Minibinder design against a phage protein

The site on this phage protein poses a problem of mixed chemistry. Its helices and loops place nonpolar side chains close to charged ones of both signs, so a binder has to cover greasy surface while leaving each nearby charge with a partner or access to water. The starting design is an 84-residue minibinder that meets the site mainly through its third helix and neighbouring loops.

Target sequence: MFGFFRKKARPLDVAQEVQAEFVERVTAAAADFVAALPAELAAQMDFSPASLAGLDAVAERVRRGELALTPMQRVGMATYLYEVARRRHGGQYAVIDNDDPVVLVCGQPGVEVCLGAIGRIERLLDGRKIPMPTRLYAEFDSAIAAGLPKILR

Starting binder sequence: MSKLTKEQKEKIKKAFEKSPKKAAEAVIEIYEEQGPEKYENDEVELEPDMEAEQTIAILLELKKMGYKPDRALRNINQFKLKKQ

Predicted starting complex, target first:
């Protein structure tokens, strides 16, 4: 009896499977983004927090018209930032009804910090005068360390 | 189980081969075919059967085109859509 109910997929098991599959797909998108970059930028893109300086450089080139990214490469740029954050802090991807198709949720219950990178990257690449990816990440890092629940987008 | 027919899902997939924007245009055509006026707030539930990263790109194009997607937790491929 228990075997049948376990195989019908419980919410936690399905959620974990969905998370792993989602991580695999967005990691692949991030890797594809890196592969499309000029070699001097791609060389430093190792999914470390320090490599986020490369995202700032990409944003500068795109805004100046010196680099063009396809829609899928723009998604990969955002998921690169997400994966740097997730690998550093852990967390779960979540689908919520805000400006981002997906957010990364980190921290403990009651003190969760949500990162909305997709909308931020789109606005940044479209020319909005807003802080660079390194500044968004630093703010995310700081909020987690302080145990301050917030949505950063 | 999708609310879209196999034909409609293939239309979106074929359009995506050209671009995420073309896929979003196909989604809008299907949205209109569903008769949004029949639903509360002209909001129609759609499930295009695309990969997660592809759906993200489609949703971004839909937003640029003046549509508002809203999604259920845990399933990025299932969303409600309405015109803003």
């Amino acid at each position: 009896m228990f075997g049948f109910f376990r195989k019908k997929a419980r919410p936690l098991d399905v959620a974990q499977e969905v998370q792993a599959e989602f991580v695999e797909r967005v990691t692949a998108a991030a890797a594809d983004f890196v592969a499309a970059l000029p070699a001097e930028l791609a060389a430093q893109m190792d999914f470390s927090p320090a490599s986020l300086a490369g995202l700032d450089a990409v944003a500068e080139r795109v805004r100046r018209g010196e680099l063009a990214l396809t829609p899928m490469q723009r998604v990969g740029m955002a998921t690169y930032l997400y994966e740097v954050a997730r690998r550093r802090h852990g967390g779960q991807y979540a689908v919520i009804d805000n400006d981002d198709p997906v957010v990364l949720v980190c921290g403990q219950p009651g003190v969760e910090v949500c990162l909305g990178a997709i909308g931020r990257i789109e606005r940044l690449l479209d020319g909005r005068k807003i802080p660079m990816p390194t500044r968004l990440y630093a703010e995310f890092d700081s909020a987690i360390a302080a145990g301050l629940p917030k949505i950063l987008r | 189980m999708s609310k879209l027919t196999k034909e409609q899902k293939e239309k979106i997939k074929k359009a995506f081969e050209k671009s995420p924007k073309k896929a979003a245009e196909a989604v809008i055509e299907i949205y209109e075919e569903q008769g949004p006026e029949k639903y509360e707030n002209d909001e129609v539930e759609l499930e295009p059967d695309m990969e997660a990263e592809q759906t993200i790109a489609i949703l971004l194009e839909l937003k640029k085109m003046g549509y508002k997607p809203d999604r259920a937790l845990r399933n990025i491929n299932q969303f409600k859509l309405k015109k803003q």

All structures and binding effects described here are predicted by computation, and none has been measured. Each variant is compared with the parent, meaning the best design up to that point, and mutations are always in the binder.

1. Phenylalanine in place of Lys63, with methionine in place of Ala72, gives a large predicted loss. In the parent, Lys63 of the third helix forms a salt bridge with the target's Asp99 and a hydrogen bond to its backbone, while loop residue Ala72 only grazes the target's Val95. A phenyl ring can make neither polar interaction, which may be the cause, but the variant has no reliable pose in which to check. The starting design remains the parent.

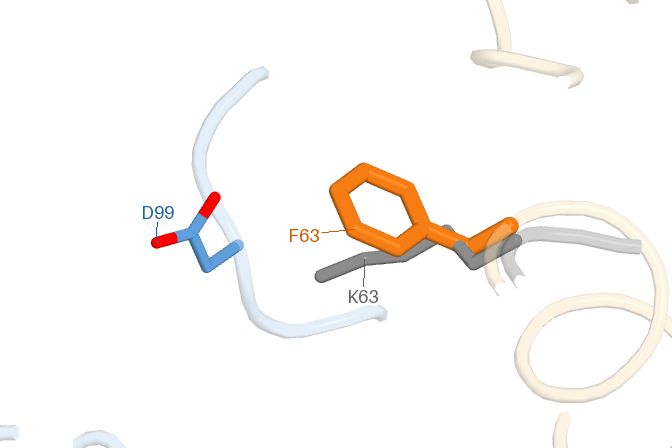
Phenylalanine in place of Lys63 near the target's Asp99, overlaid on the parent's pose, with the old side chain gray, the new one orange and target residues blue. Throughout, dashed lines are the polar contacts of just the one model drawn; the discussion ignores those that don't recur across predictions.

2. With aspartate in place of Glu61 and isoleucine in place of Leu73, the design ranks far lower. Neither original residue, the first in the third helix and the second in a loop, touches the target steadily, so the contacts do not explain why the predicted pose becomes uncertain. Aspartate's poor fit to helices could matter. Both mutations are dropped.

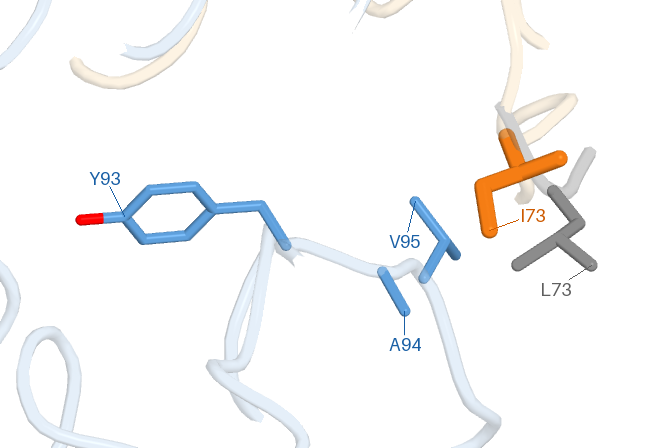
Isoleucine in place of Leu73, with the target's Tyr93, Ala94 and Val95.

3. Tyrosine in place of Glu51 and leucine in place of Glu53 are together expected to hurt badly. These glutamates, in a loop and the third helix respectively, both form salt bridges with the target's Arg25, and Glu53 also rests against its Ala29 and Met72. Removing both charges with no evident compensation may be why no convincing complex emerges. The parent stays.

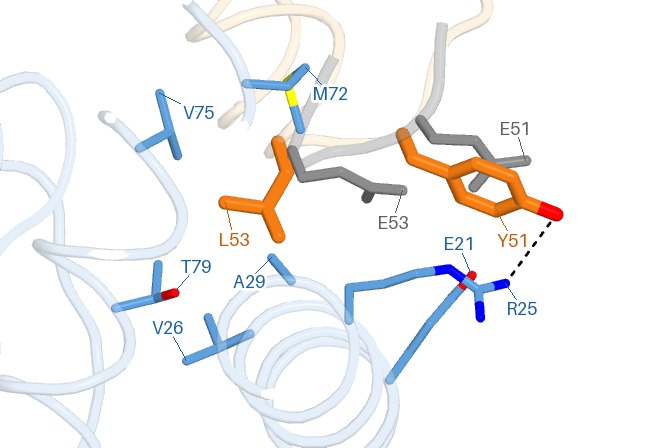
Tyrosine in place of Glu51 and leucine in place of Glu53, with target residues including Arg25, Ala29 and Met72.

4. The variant with aspartate in place of Glu51 and tyrosine in place of Leu60 is expected to be a much weaker binder. Asp51 keeps the salt bridge to the target's Arg25, and Tyr60, in the third helix, still meets the target's Pro101 and Ile118, though not Glu122. However, the binder shifts: its Ile56 leaves Pro101, and its Lys63 and Lys64 lose their bridges to Asp99 and Glu122. The ring may be too bulky for the leucine's place. Neither mutation is kept.

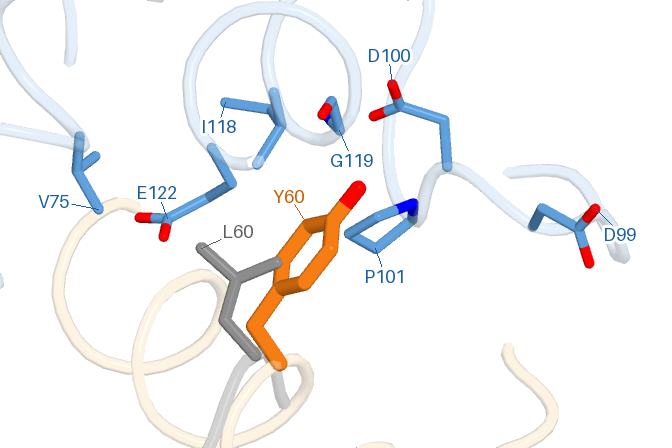
Tyrosine in place of Leu60, with target residues including Pro101, Ile118 and Glu122.

5. Aspartate in place of Glu51, now paired with tryptophan in place of Ala57, brings a large predicted loss. Ala57 sits in the third helix, just brushing the target's Met72 and Val75, and an indole may not fit there. No dependable pose is found, and the shortened partner for the target's Arg25 could also contribute. The parent is unchanged.

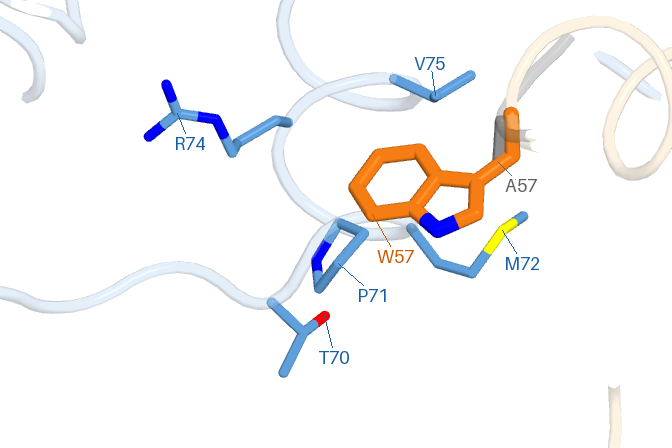
Tryptophan in place of Ala57, overlaid on the parent's pose near target residues including Pro71, Met72 and Val75.

6. Tyrosine in place of Leu60, with lysine in place of Arg74, ranks lower. Loop position 74 only skims the target near Val18 with either side chain. Tyr60 leaves the target's Pro101 and lies against Ile118, Gly119 and Glu122. The binder again shifts, pulling its Ile56 off the target's Val75 and Pro101 and breaking the bridge from its Lys63 to Asp99. Similar displacement in both Tyr60 variants suggests that the ring is responsible, and the parent stands.

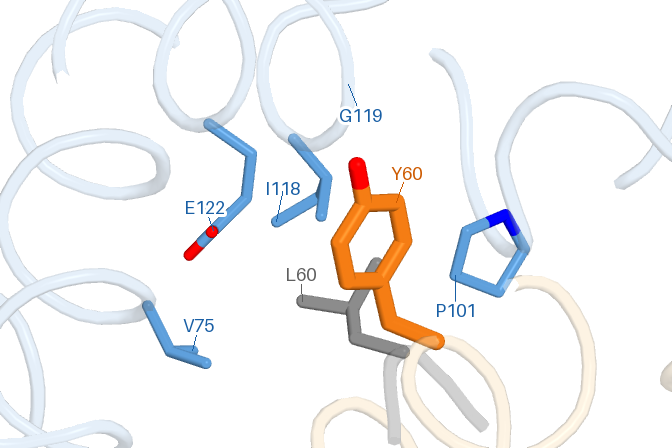
Tyrosine in place of Leu60, with the target's Val75, Pro101, Ile118, Gly119 and Glu122.

7. Serine in place of Pro20 and serine in place of Lys63 make what is expected to be a far weaker binder. Pro20, in the second helix, lies against the target's Pro71, and Lys63 pairs with the target's Asp99. Serine offers little nonpolar surface and no charge, so both contacts could suffer, but the binder's placement is too uncertain to tell. The variant is set aside.

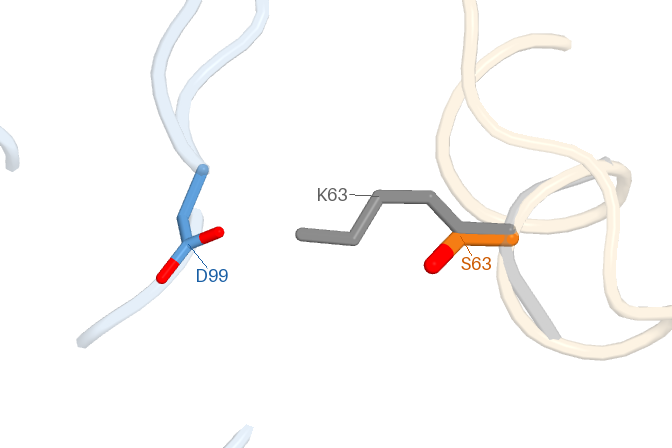
Serine in place of Lys63, overlaid on the parent's pose beside the target's Asp99.

8. A large predicted loss follows from glutamine in place of Glu53 and isoleucine in place of Leu59. Glutamine keeps the glutamate's shape but cannot form its salt bridge with the target's Arg25. Leu59 touches the target's Pro101 from the third helix, where isoleucine's branch near the backbone may fit less well. Without a trustworthy pose these remain guesses, and the parent is retained.

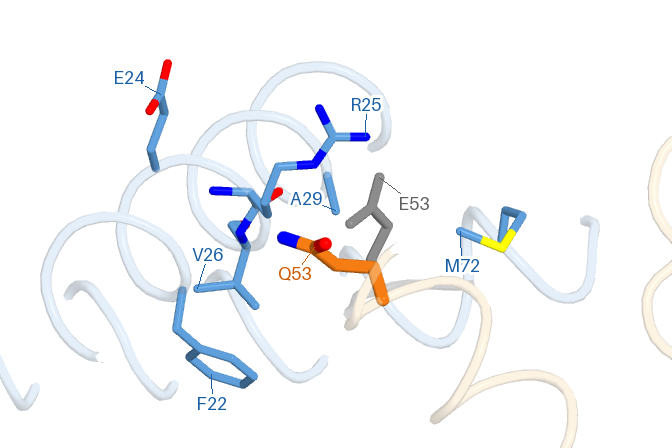
Glutamine in place of Glu53, overlaid on the parent's pose near target residues including Arg25, Ala29 and Met72.

9. Alanine in place of Glu51, with glutamine in place of Ala52, is expected to hurt. Ala51 hardly reaches the target's Arg25, so the glutamate's packing and salt bridge are gone. Gln52, in the third helix, touches the target's Phe22 as alanine did and finds no further partner. The binder's Asp70 is no longer close to the like-charged Asp97 of the target, but that relief seems too small to compensate. Neither mutation carries forward.

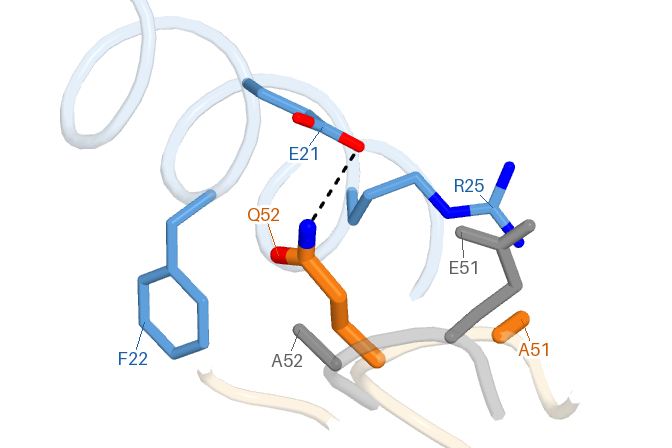
Alanine in place of Glu51 and glutamine in place of Ala52, with the target's Glu21, Phe22 and Arg25.

10. The variant with lysine in place of Glu51 and leucine in place of Ala52 is expected to be a stronger binder. Position 51 changes salt-bridge partners, from the target's Arg25 to its Asp32. Leu52 extends the alanine's contact with the target's Phe22 to Arg25 and Val26, and the binder's Met50 backbone gains a hydrogen bond to Arg25. The binder's Glu53 leaves Arg25, touches Val75 and comes near the like charge of Asp32, while its Lys64 loses the bridge to Glu122. Broader nonpolar packing and the new polar pairings plausibly outweigh these costs, although the credit cannot be divided. This variant becomes the parent.

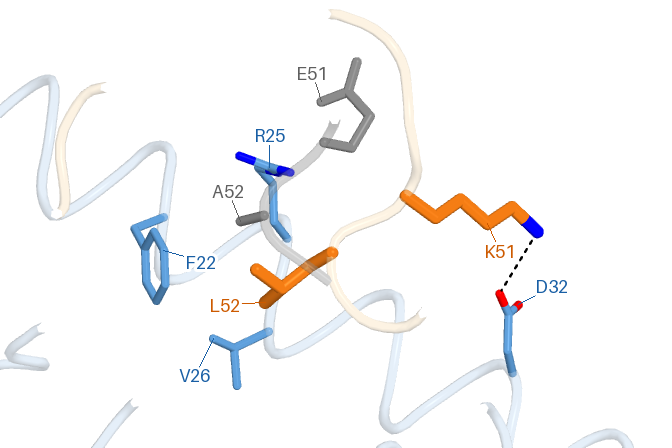
Lysine in place of Glu51 and leucine in place of Ala52, with the target's Phe22, Arg25, Val26 and Asp32.

11. With glutamate in place of Met50 and isoleucine in place of Lys63, the design ranks much lower. Loop residue Met50 bonds to the target's Arg25 through its backbone, which glutamate could in principle also do. Lys63 rests against the target's Asp99 in this parent, and isoleucine would put a nonpolar group beside that charge. No clear binding arrangement emerges, so the cause is unresolved and the parent stays.

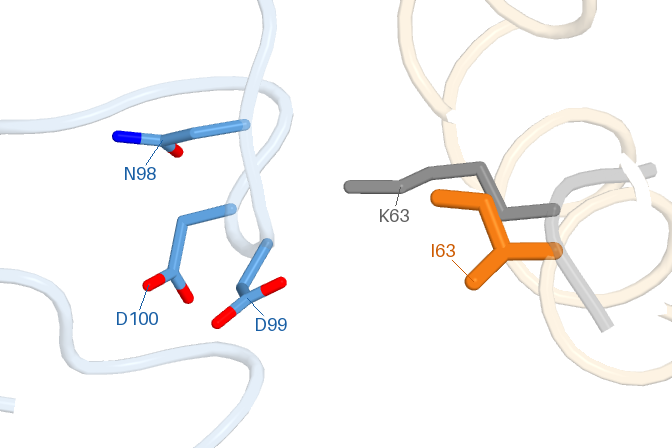
Isoleucine in place of Lys63, overlaid on the parent's pose beside the target's Asn98, Asp99 and Asp100.

12. Asparagine in place of Lys51 and valine in place of Leu60 give a predicted loss. Asn51 lies against the target's Arg25 instead of pairing with Asp32, and the binder's Met50 loses its hydrogen bond. Val60 touches the target's Glu122 instead of Pro101 and Ile118, probably being too short to cover them. The binder's Lys64 regains its bridge to Glu122 and its Ile76 meets Glu21, but its Lys63 approaches the target's positive Arg123. Both mutations are discarded.

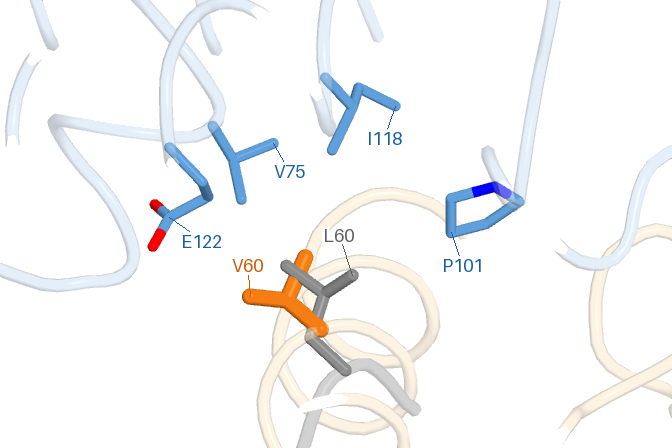
Valine in place of Leu60, with the target's Val75, Pro101, Ile118 and Glu122.

13. Arginine in place of Lys51, with glutamate in place of Leu52, is expected to hurt considerably. Despite its positive charge, Arg51 only grazes the target's Arg25 and Asp32 and forms no salt bridge. Glu52 does bridge to Arg25 and still touches Phe22, but it gives up Val26. The binder's Met50 loses its hydrogen bond, while its Leu73 gains contact with the target's Val18. A new ion pair appears to be poor payment for these losses and for a carboxylate beside an aromatic ring. The parent is kept.

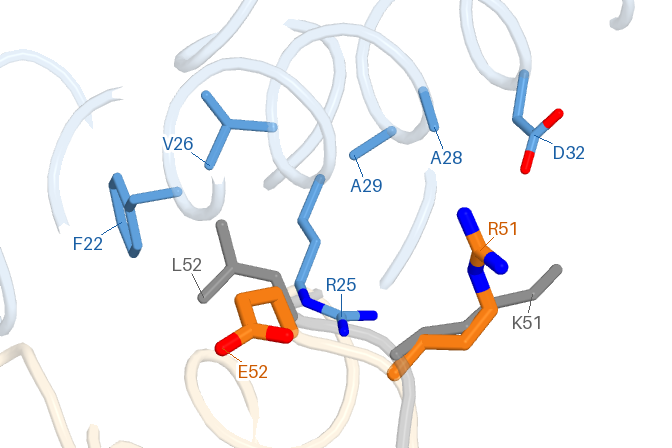
Arginine in place of Lys51 and glutamate in place of Leu52, with target residues including Phe22, Arg25, Val26 and Asp32.

14. Methionine in place of Phe16 and valine in place of Thr55 produce a predicted gain. Met16, in the first helix, sits against the target's Met72 as phenylalanine did. Val55, in the third helix, just reaches the target's Arg25, whereas threonine had no steady contact. The clearer changes are elsewhere: the binder's Pro20 now touches Met72, its Lys63 touches Asn98, and its Asn77 forms a hydrogen bond with Arg25. Flexible methionine or the less polar valine may let the binder settle more closely. Both mutations pass into the new parent.

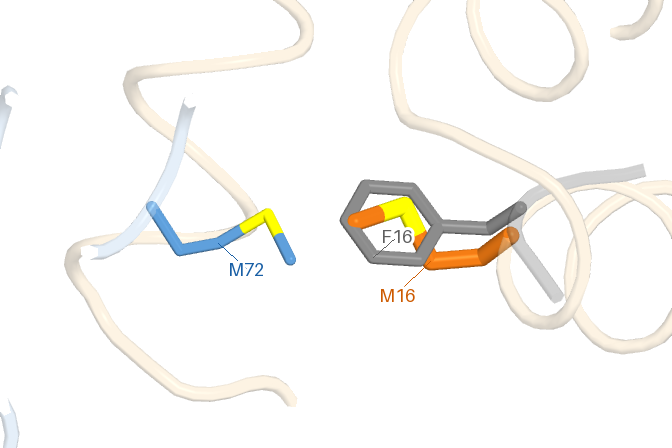
Methionine in place of Phe16, with the target's Met72.

15. Glutamine in place of Ala57, with threonine in place of Lys63, ranks about level with the parent. Where alanine touches only the target's Met72, Gln57 also lies against Pro71 and Val75 and forms hydrogen bonds with Glu122 and the Pro71 backbone. Thr63 gives up the lysine's packing on the target's Asn98 and its salt bridge with Asp99. Elsewhere, the binder's Ile56, Arg71 and Leu73 gain contacts, while its Pro20 leaves Met72. Gains and losses may cancel, so Lys63 is apparently replaceable in this setting. The parent does not change.

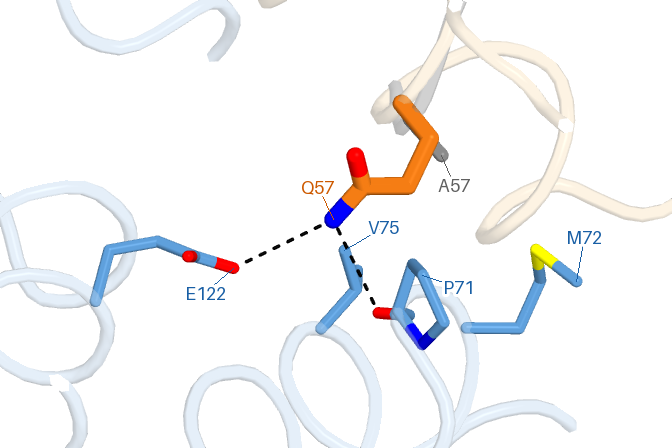
Glutamine in place of Ala57, with the target's Pro71, Met72, Val75 and Glu122.

16. Glutamate in place of Lys18 and lysine in place of Arg71 are expected to help. Position 18, in the binder's first helix, has no lasting target contact before or after. In the loop, Arg71 of this parent only skims the target's Val95, whereas Lys71 lies against Val95 and Pro101. The binder's nearby Leu73 settles onto the target's Val18, Phe22 and Tyr93, although its Lys63 stops packing against Asn98. The slimmer lysine may seat the loop better, but an indirect effect of Glu18 cannot be excluded. The variant becomes the parent.

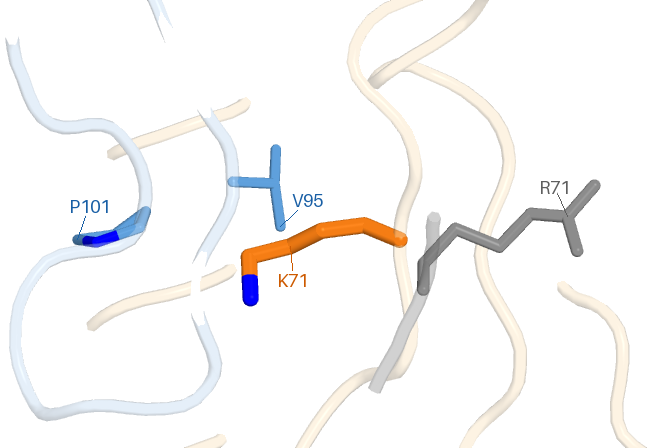
Lysine in place of Arg71, with the target's Val95 and Pro101.

17. Tyrosine in place of Lys51, with lysine in place of Ala57, ranks far lower. Tyrosine cannot maintain the salt bridge with the target's Asp32, and Lys57 brings a long, charged side chain to a spot against the target's Met72. Either could be damaging, but the variant yields no credible pose to distinguish them. The parent stands.

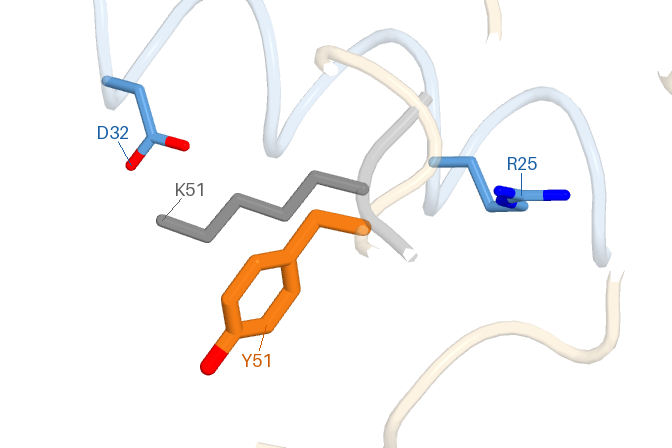
Tyrosine in place of Lys51, overlaid on the parent's pose near the target's Arg25 and Asp32.

The best design overall is variant 16, which carries Met16, Glu18, Lys51, Leu52, Val55 and Lys71. It ranks far higher than the starting design, and its interface is predicted with confidence.

Final binder sequence: MSKLTKEQKEKIKKAMEESPKKAAEAVIEIYEEQGPEKYENDEVELEPDMKLEQVIAILLELKKMGYKPDKALRNINQFKLKKQ

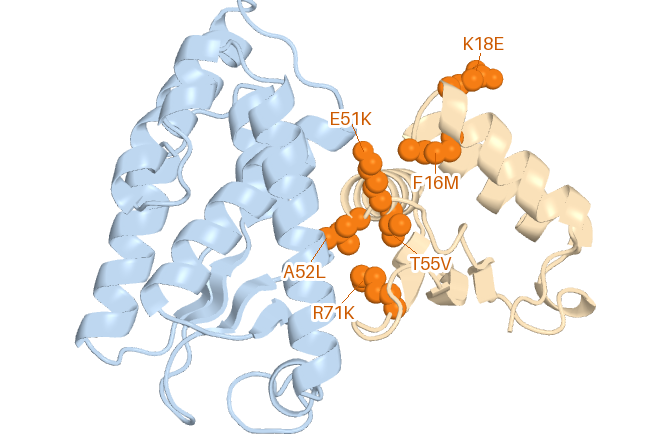
The whole final complex, with the target pale blue, the binder pale orange and side chains that differ from the start shown as orange spheres.

For this target, the predictions favor medium-sized nonpolar side chains across the middle of the interface. The binder's Leu52 covers the target's Phe22, Arg25 and Val26, while its Ile56 and Leu60 share Val75, Pro101 and Ile118. Its Met16, Pro20 and Ala57 gather around the target's Met72. In the binder's loop, Lys71, Leu73 and Ile76 cover the patch formed by the target's Val18, Phe22, Tyr93, Val95 and Pro101.

Around that packing, the predictions favor lysines at binder positions 51 and 63, reaching the target's Asp32 and Asp99. The target's Arg25 appears well served by neutral hydrogen bonds from the binder's Met50 backbone and Asn77. The binder's Glu53 is worth retaining despite its nearness to Asp32, since both variants that replace it rank far lower.

The predictions discourage tyrosine or valine at binder position 60, glutamate at 52, tryptophan or lysine at 57, and nonpolar residues at 63. Lysine at 51 also fares better than any other replacement tried there, including arginine. Glutamine at 57 is tolerated alongside threonine at 63. Because every variant changes two residues, these preferences are inferences from pairs, and they are least certain where no reliable pose is found.